# Mutations in a minibinder against a PRC-barrel domain protein

The target was a PRC-barrel domain-containing protein from Bacillaceae.

Target sequence: MRTFSLVKGLPVYELKSGSKLGEVCDLSISSKGTVKGLLIKKQTLFKKMNFIDIKNIVSFGWDGVMVGQQEVLEPIPEPPEYTIEHKRSLVGKMVMSAEGEKLGLIEDVYFMEELGTIVGYECTDGFFSDIKEGKRVVKTVQSPAIGKDAIIVNVKSM

Starting binder sequence: QRKLRTRYIIFFFELRPKGADEPGYVTFVVRIDGDDVEVVNATAANIEDLDIDVRLLSPTRLRITLTYTAPGGDDVNTYRFDAARLLAQ

Predicted complex (target, then binder):
């Protein structure tokens, strides 16, 4: 499990050659709460952001992101639905409870490296009062969808 | 207001209890205040006997352990993972 902030700015290396291909600058995120891939800033004269599908990442290292071959870098196949810090940014997006309480503003995103599943949001400018931990049956609790104006999560209020 | 360095992390997991026909879901909130970490909210569906343990292994690493059972089940399931993060600010 990684955060975007930890992965941001990491060099991308090709295992085949040891060559640096570029640097991680953002994530391409679906409205279903999945990291589709990495947005890469190449070190060419005519820089464009490229895309690496999350499935083509060999490993997320502490000092670099590893891919098998440079051909996994491709032109962005379609505009990202969301990004962390660029167009349709998640940073500063409001997280709300299902009861309509503001929980905070997103500062960072937690995701699983294998399939890019988003499993958490780190928040600021919010608060949680003392609450009783409890079990309840909820028929339709799923991974939160990312909405235009807010992300709704199922937490117990109060 | 909270302290400037207090952070909240909202986690949400889909769980697959042994013997269950349907997935379970858990949403919980972790408060991090310097070296202190605490679970301050939890909501669950289609799971029972939920226990949530969260520890700071280091300033940049959380360990999360979930233990739970399927509704009406006796088999204890464990889901454990580490989260790498930047230092709290």

All structures and binding effects described here were computed, not measured.

## Glu48→Gln

Binder Glu48 lay in a loop and had no lasting contact with the target. The Gln variant was predicted to bind no differently from its parent, the best design so far, which was retained. Gln48 made no lasting contact either, so the charge here probably mattered little.

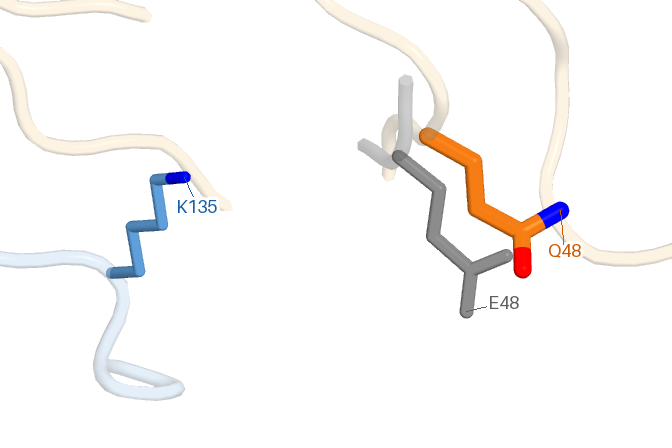
Glu48→Gln near target Lys135, with the old side chain gray, the new one orange and the target blue. Only one of the repeated predictions is pictured each time, with dashes for its possible hydrogen bonds; the text goes by what most predictions agree on, which may be fewer bonds.

## Asn46→Trp + Glu48→Gln

Neither of these binder loop residues engaged the target consistently. Predicted binding was unchanged relative to the parent, and the pair was not kept. Trp46 only grazed target Val138 and Lys139, while Gln48 remained free. A large hydrophobic ring generally helps when buried, and this one apparently found little cover.

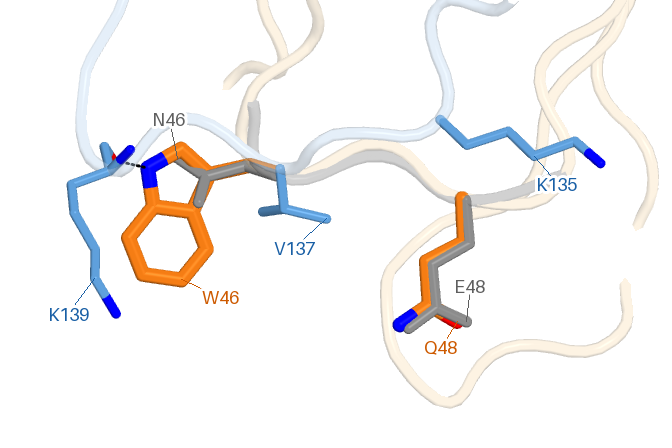
Asn46→Trp + Glu48→Gln, with target Lys135, Val137 and Lys139.

## Tyr8→Val

Tyr8, in the binder's first strand, hydrogen-bonded backbone to backbone with target Cys123 and rested against target Phe128. The target was predicted to find the mutant an equivalent partner, so Tyr8 stayed. Val8 kept the backbone pairing but lost the ring contact, while binder Ile10 and Val29 gained packing on target Cys123 and Val155, respectively. Valine's preference for strands, together with this repacking, may have compensated.

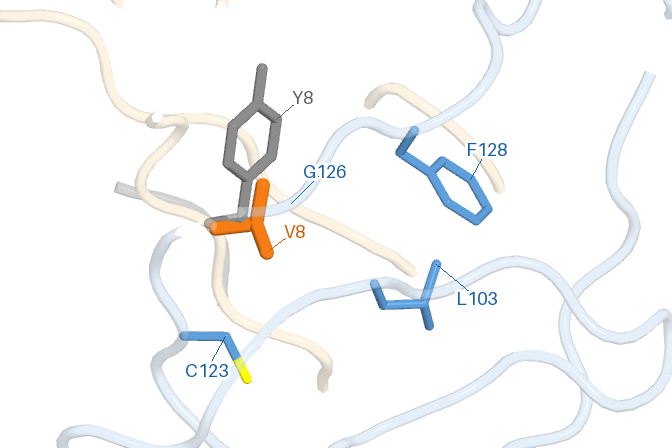
Tyr8→Val, with target Leu103, Cys123 and Phe128.

## Phe11→Tyr + Asn41→Trp

Binder Phe11, in the first strand, lay against target Tyr110. Asn41, in the third, touched target Ile131 and hydrogen-bonded to the backbone of target Lys156. Modelled binding under these mutations was impaired, and the parent stood. Tyr11 retained its contact, whereas Trp41 exchanged the asparagine's partners for target Val137 and Val138. Bulk at position 41 may have been costly, but the added hydroxyl at 11 could also have contributed.

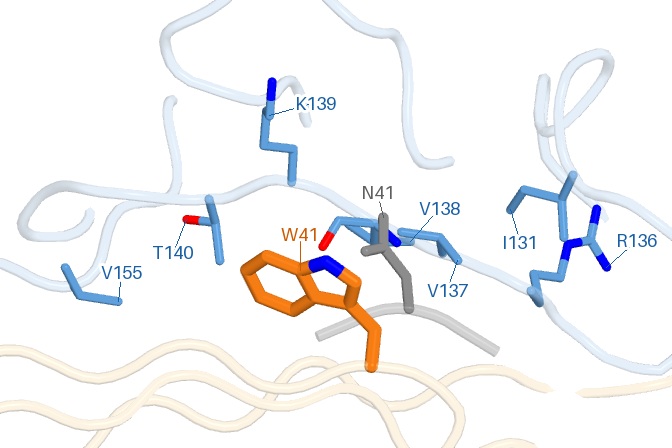
Asn41→Trp, with target Ile131, Val137 and Val138.

## Phe11→Ser + Arg61→Pro

Binder Phe11 packed against target Tyr110, and Arg61, in the fifth strand, merely brushed target Trp62. Predicted binding moved sharply downward, and the pair was discarded. The mutant could not be placed reliably on the target, leaving no contacts to interpret. Serine removes an aromatic surface and proline disrupts strand hydrogen bonding, so either could have been responsible.

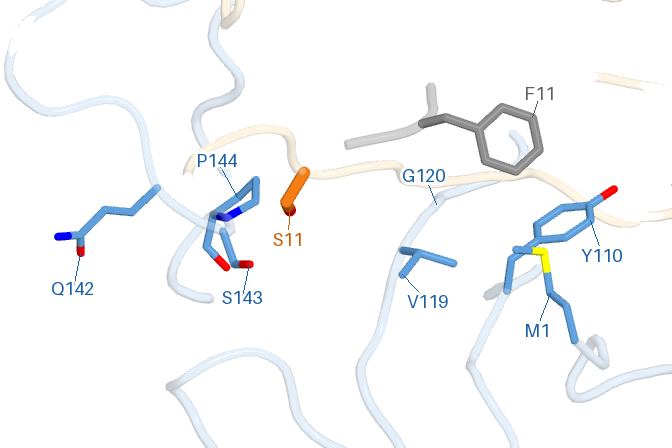
Phe11→Ser superimposed on the parent's pose, with target Met1, Tyr110 and Val119.

## Ile9→Leu + Asn41→Leu

Binder Ile9, in the first strand, sat against target Tyr110 and Glu122, while Asn41 engaged target Ile131 and Lys156. The prediction was that two leucines would leave binding much as it was, and neither was adopted. Leu9 kept the same partners. Leu41 gave up the hydrogen bond and met target Val155 and Ser157, suggesting that the bond was dispensable in this setting.

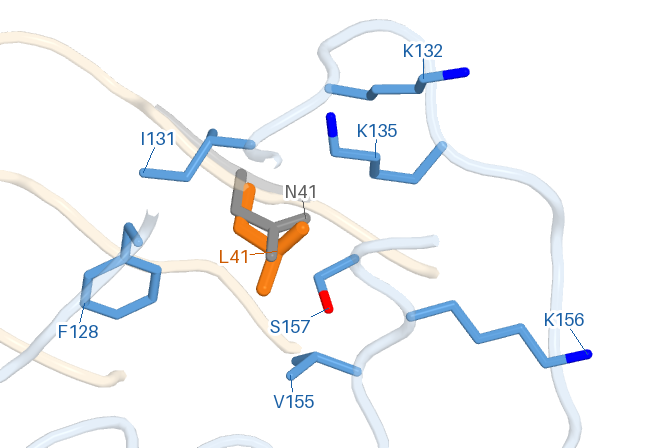
Asn41→Leu, with target Ile131, Val155, Lys156 and Ser157.

## Ala84→Gly + Leu86→Phe

Ala84, in the binder's sixth strand, paired with the backbone of target Met1 and touched target Arg2 and Trp62. Leu86, in the following loop, met target Ser5. This variant was predicted to bind about as well as the parent, which remained in place. Both new residues only skimmed the target's N-terminal region, and binder Arg7 lost its salt bridge to target Glu107. The contacts did not explain why these losses were tolerated.

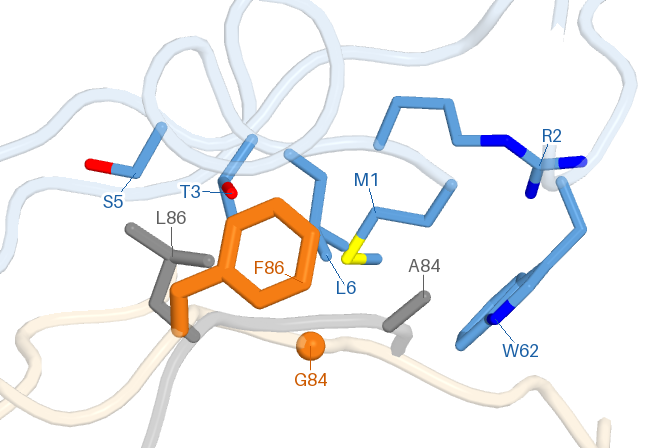
Ala84→Gly + Leu86→Phe, with target Met1, Thr3, Ser5 and Leu6.

## Phe81→Val

Phe81, in the binder's sixth strand, leaned on target Met1. Predicted binding improved, and this mutant became the parent. Val81 reached both Met1 and Met112 of the target. Binder Asp82 gained backbone pairing with that same Met1, binder Phe11 packed against it, and binder Thr60 met target Trp62. The smaller, β-branched side chain probably let the strand settle against the target's N-terminus.

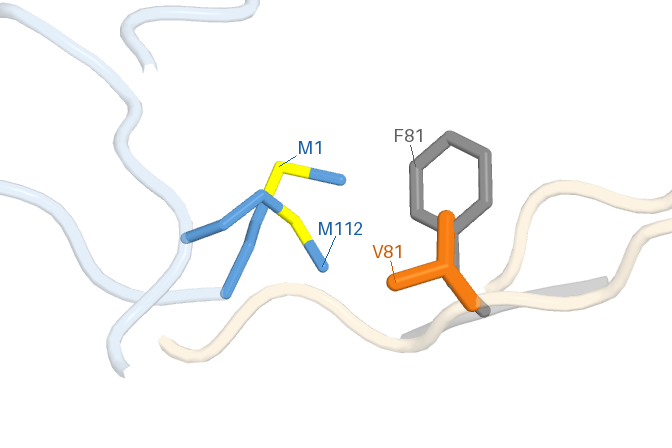
Phe81→Val, with target Met1 and Met112.

## Val40→Ile + Ala42→Leu

In the binder's third strand, Val40 scarcely reached target Ile131, and Ala42 had no regular partner. The target was predicted to find this mutant a tighter partner, and both mutations were carried forward with Val81. Leu42 packed against target Lys135 and formed backbone hydrogen bonds with target Gly134 and Arg136, while Ile40 lightly touched the target's Lys132–Gly134 loop. Better strand pairing was the likely benefit, although neither mutation was tested alone.

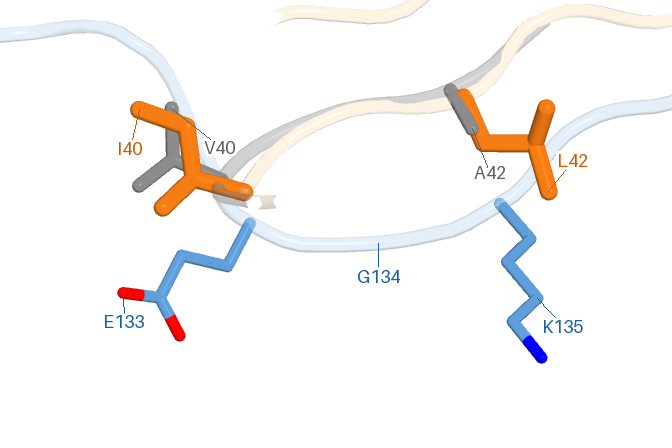
Val40→Ile + Ala42→Leu, with target Glu133, Gly134 and Lys135.

## Thr43→Tyr + Ala83→Val

Binder Thr43, in the third strand, hydrogen-bonded to target Arg136 and the backbone of target Asn154. Ala83, in the sixth, fitted against target Met1 and Tyr110. Computed binding was severely impaired, and the parent was retained. Tyr43 touched target Val138 and Asn154 without those hydrogen bonds, and Val83 lost the methionine contact. Both sites may have needed small residues, but their effects could not be separated.

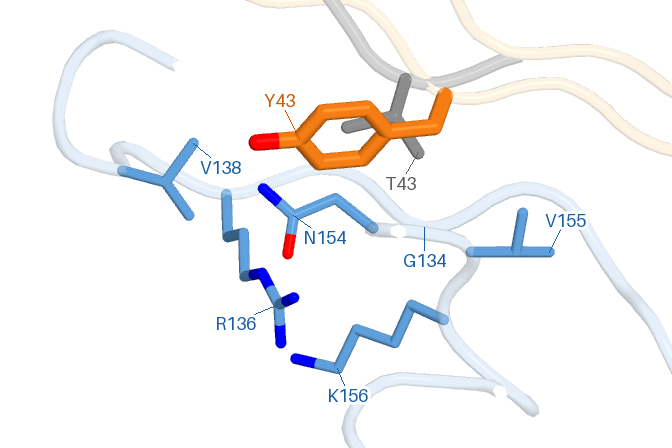
Thr43→Tyr, with target Arg136, Val138 and Asn154.

## Tyr8→Asn

Binder Tyr8 still paired with target Cys123 and lay against target Phe128. Predicted binding fell steeply, so tyrosine stayed. Asn8 kept neither interaction, making only glancing contact with target residues 122–124, and the binder shifted. Since valine had been tolerated in an earlier parent, the position seemed to need a hydrophobic, strand-favoring residue more than a ring as such.

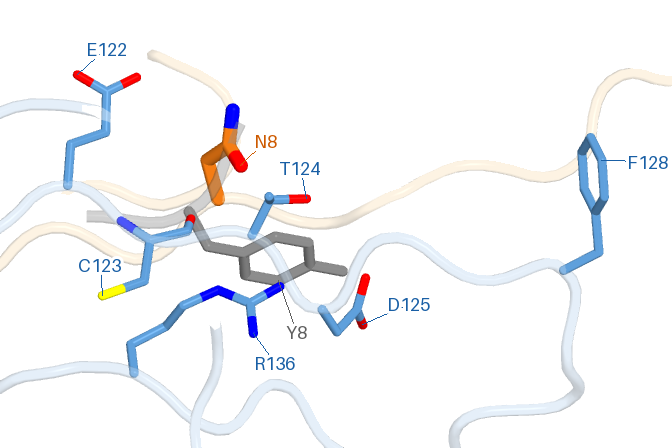
Tyr8→Asn, with target Glu122, Cys123, Thr124 and Phe128.

## Phe12→Arg + Arg85→Glu

Phe12, in the binder's first strand, nestled among target residues Ile118 to Tyr121 and Pro144, pairing with the backbone of target Val119. Binder loop residue Arg85 hydrogen-bonded to target Tyr110 and formed a salt bridge with target Glu122. With both mutations made, binding was expected to be badly compromised, and neither was kept.

Arg12 preserved the backbone pairing but packed only against the proline, and Glu85 disengaged. Placing a charge in a hydrophobic patch and an acid near target Glu122 could each have carried a penalty.

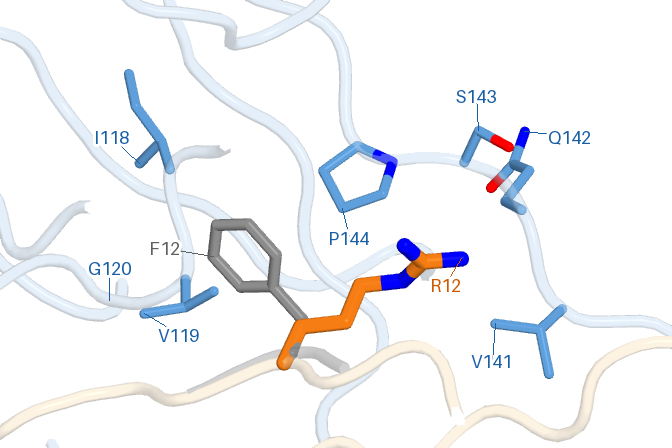
Phe12→Arg, with target Ile118, Val119, Gly120 and Pro144.

## Tyr8→Lys + Ala45→His

Binder Tyr8 engaged target Cys123 and Phe128, while Ala45, in the third strand, touched target Val138 and Thr140. This variant was predicted to be a far weaker binder than the parent and was set aside. No dependable model of the complex emerged. Lysine's charge may have conflicted with the hydrophobic preference inferred at position 8, though crowding by His45 was also possible.

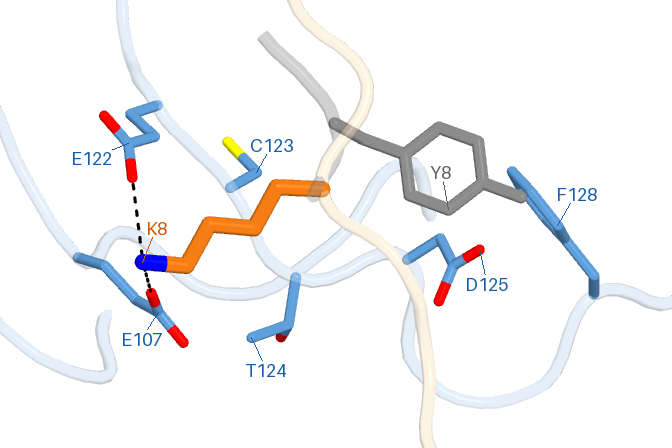
Tyr8→Lys, with target Glu122, Cys123 and Phe128.

## Asn41→Arg + Ala83→Ile

Binder Asn41 now touched target Ile131 and Val155 and hydrogen-bonded to the backbones of target Lys132 and Lys156. Ala83 met target Met1 and Tyr110. Predicted binding weakened relative to the parent, which was kept. Arg41 formed a salt bridge with target Glu101 and touched target Val155 and Ser157, but the binder shifted and Ile83 lost the methionine, as Val83 had. Added bulk at either site may have outweighed the new salt bridge.

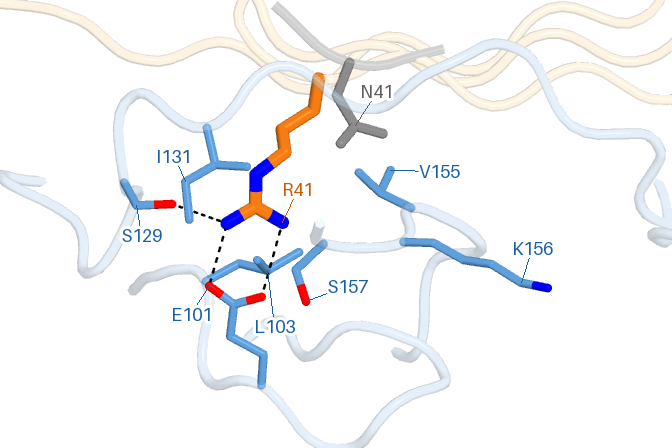
Asn41→Arg, with target Glu101, Val155 and Ser157.

## Asp82→Phe

Asp82, in the binder's sixth strand, held target Met1 through backbone hydrogen bonding. The target was predicted to find the mutant an unchanged partner, and Asp82 stayed. Phe82 made the same backbone interaction, suggesting that the side chain here contributed little.

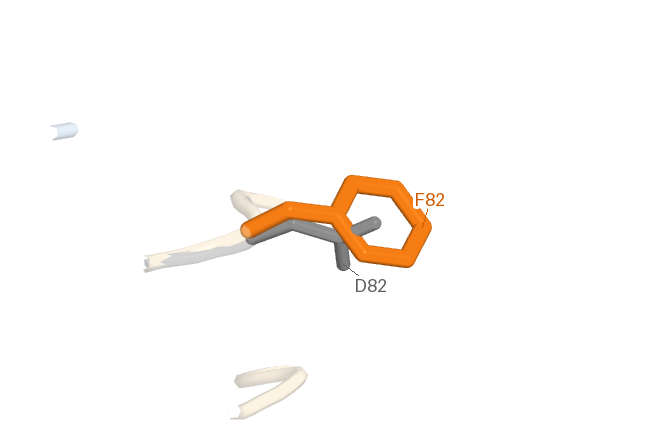
Asp82→Phe, with no target residue near enough to be shown.

## Tyr8→Lys + Arg31→Asn

Binder Tyr8 contacted target Cys123 and Phe128, whereas Arg31, in the second strand, only brushed target Glu133. Modelled binding under this pair was greatly impaired, and the parent stood. The mutant's placement on the target was uncertain. Lys8 was common to two such mutants and was therefore the likelier cause, although it was never tested alone.

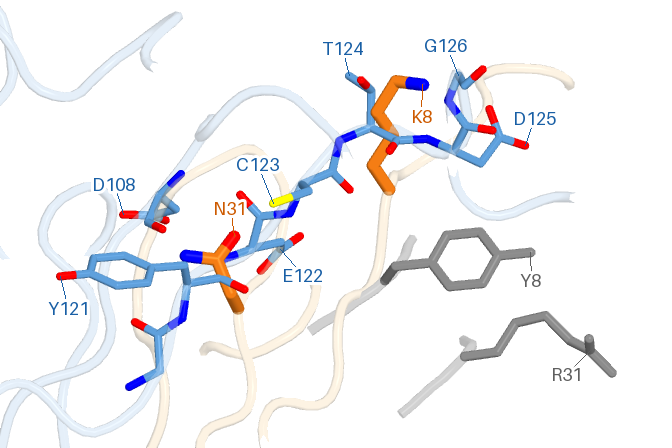
Tyr8→Lys + Arg31→Asn superimposed on the parent's pose, with target Tyr121, Glu122 and Cys123.

## Arg85→Leu + Leu86→Lys

In the binder's C-terminal loop, Arg85 made polar contacts with target Tyr110 and Glu122, and Leu86 touched target Ser5. Predicted binding moved upward, and both mutations were adopted. Leu85 packed against the tyrosine and Lys86 kept the serine contact, although the salt bridge at 85 disappeared, as did that between binder Arg7 and target Glu107. Nonpolar packing at 85 and a better-solvated side chain at 86 may have outweighed those losses, but their shares were unresolved.

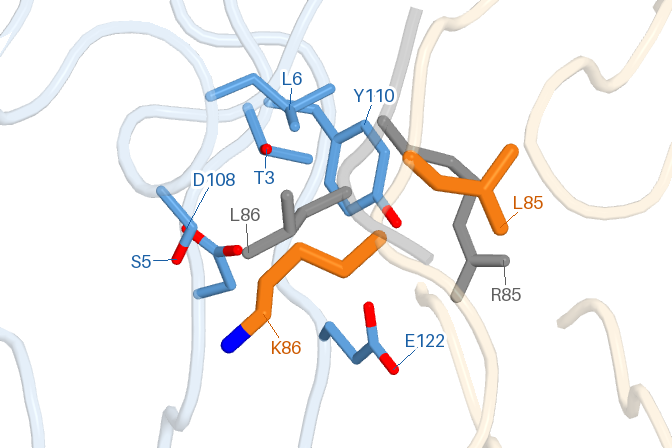
Arg85→Leu + Leu86→Lys, with target Ser5, Tyr110 and Glu122.

## Val40→Ile + Ala42→Leu + Phe81→Val + Arg85→Leu + Leu86→Lys

The best design overall combined these mutations. It was predicted to bind far better than the starting binder, with a confidently modelled interface.

Final binder sequence: QRKLRTRYIIFFFELRPKGADEPGYVTFVVRIDGDDVEVINLTAANIEDLDIDVRLLSPTRLRITLTYTAPGGDDVNTYRVDAALKLAQ

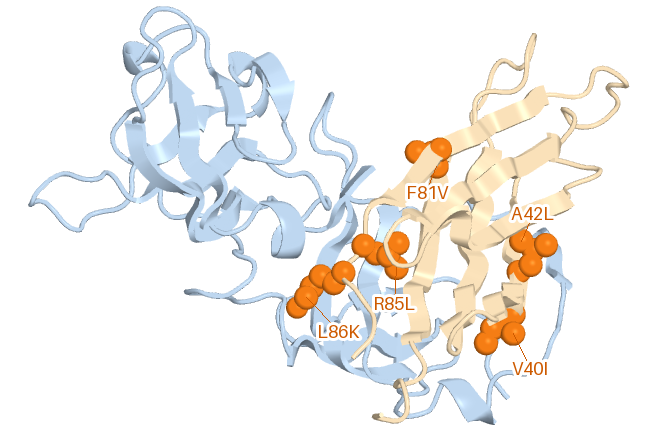
The final complex, with the target pale blue, the binder pale orange and side chains that differ from the start as orange spheres.

The predictions favored a binder whose first, third and sixth strands paired with the target's backbone. In the first strand, they favored a hydrophobic, strand-compatible residue at 8 (Tyr or Val), an aliphatic one at 9, and the retained nonpolar run of Ile10, Phe11, Phe12 and Phe13. The third strand fared best with Ile40 and Leu42 together, beside a small, hydrogen-bonding Thr43. Near target Met1 and Tyr110, the preferred binder residues were compact Val81 and Ala83, followed by the Leu85 and Lys86 pair.

The predictions argued against Asn at binder position 8. Less certainly, because the evidence came from double mutants, they also disfavored charge at 8 or 12, Ser at 11, Glu at 85, proline within a strand, and much added bulk at 41, 43 or 83. The substitutions tried at 46, 48 and 82 made little predicted difference.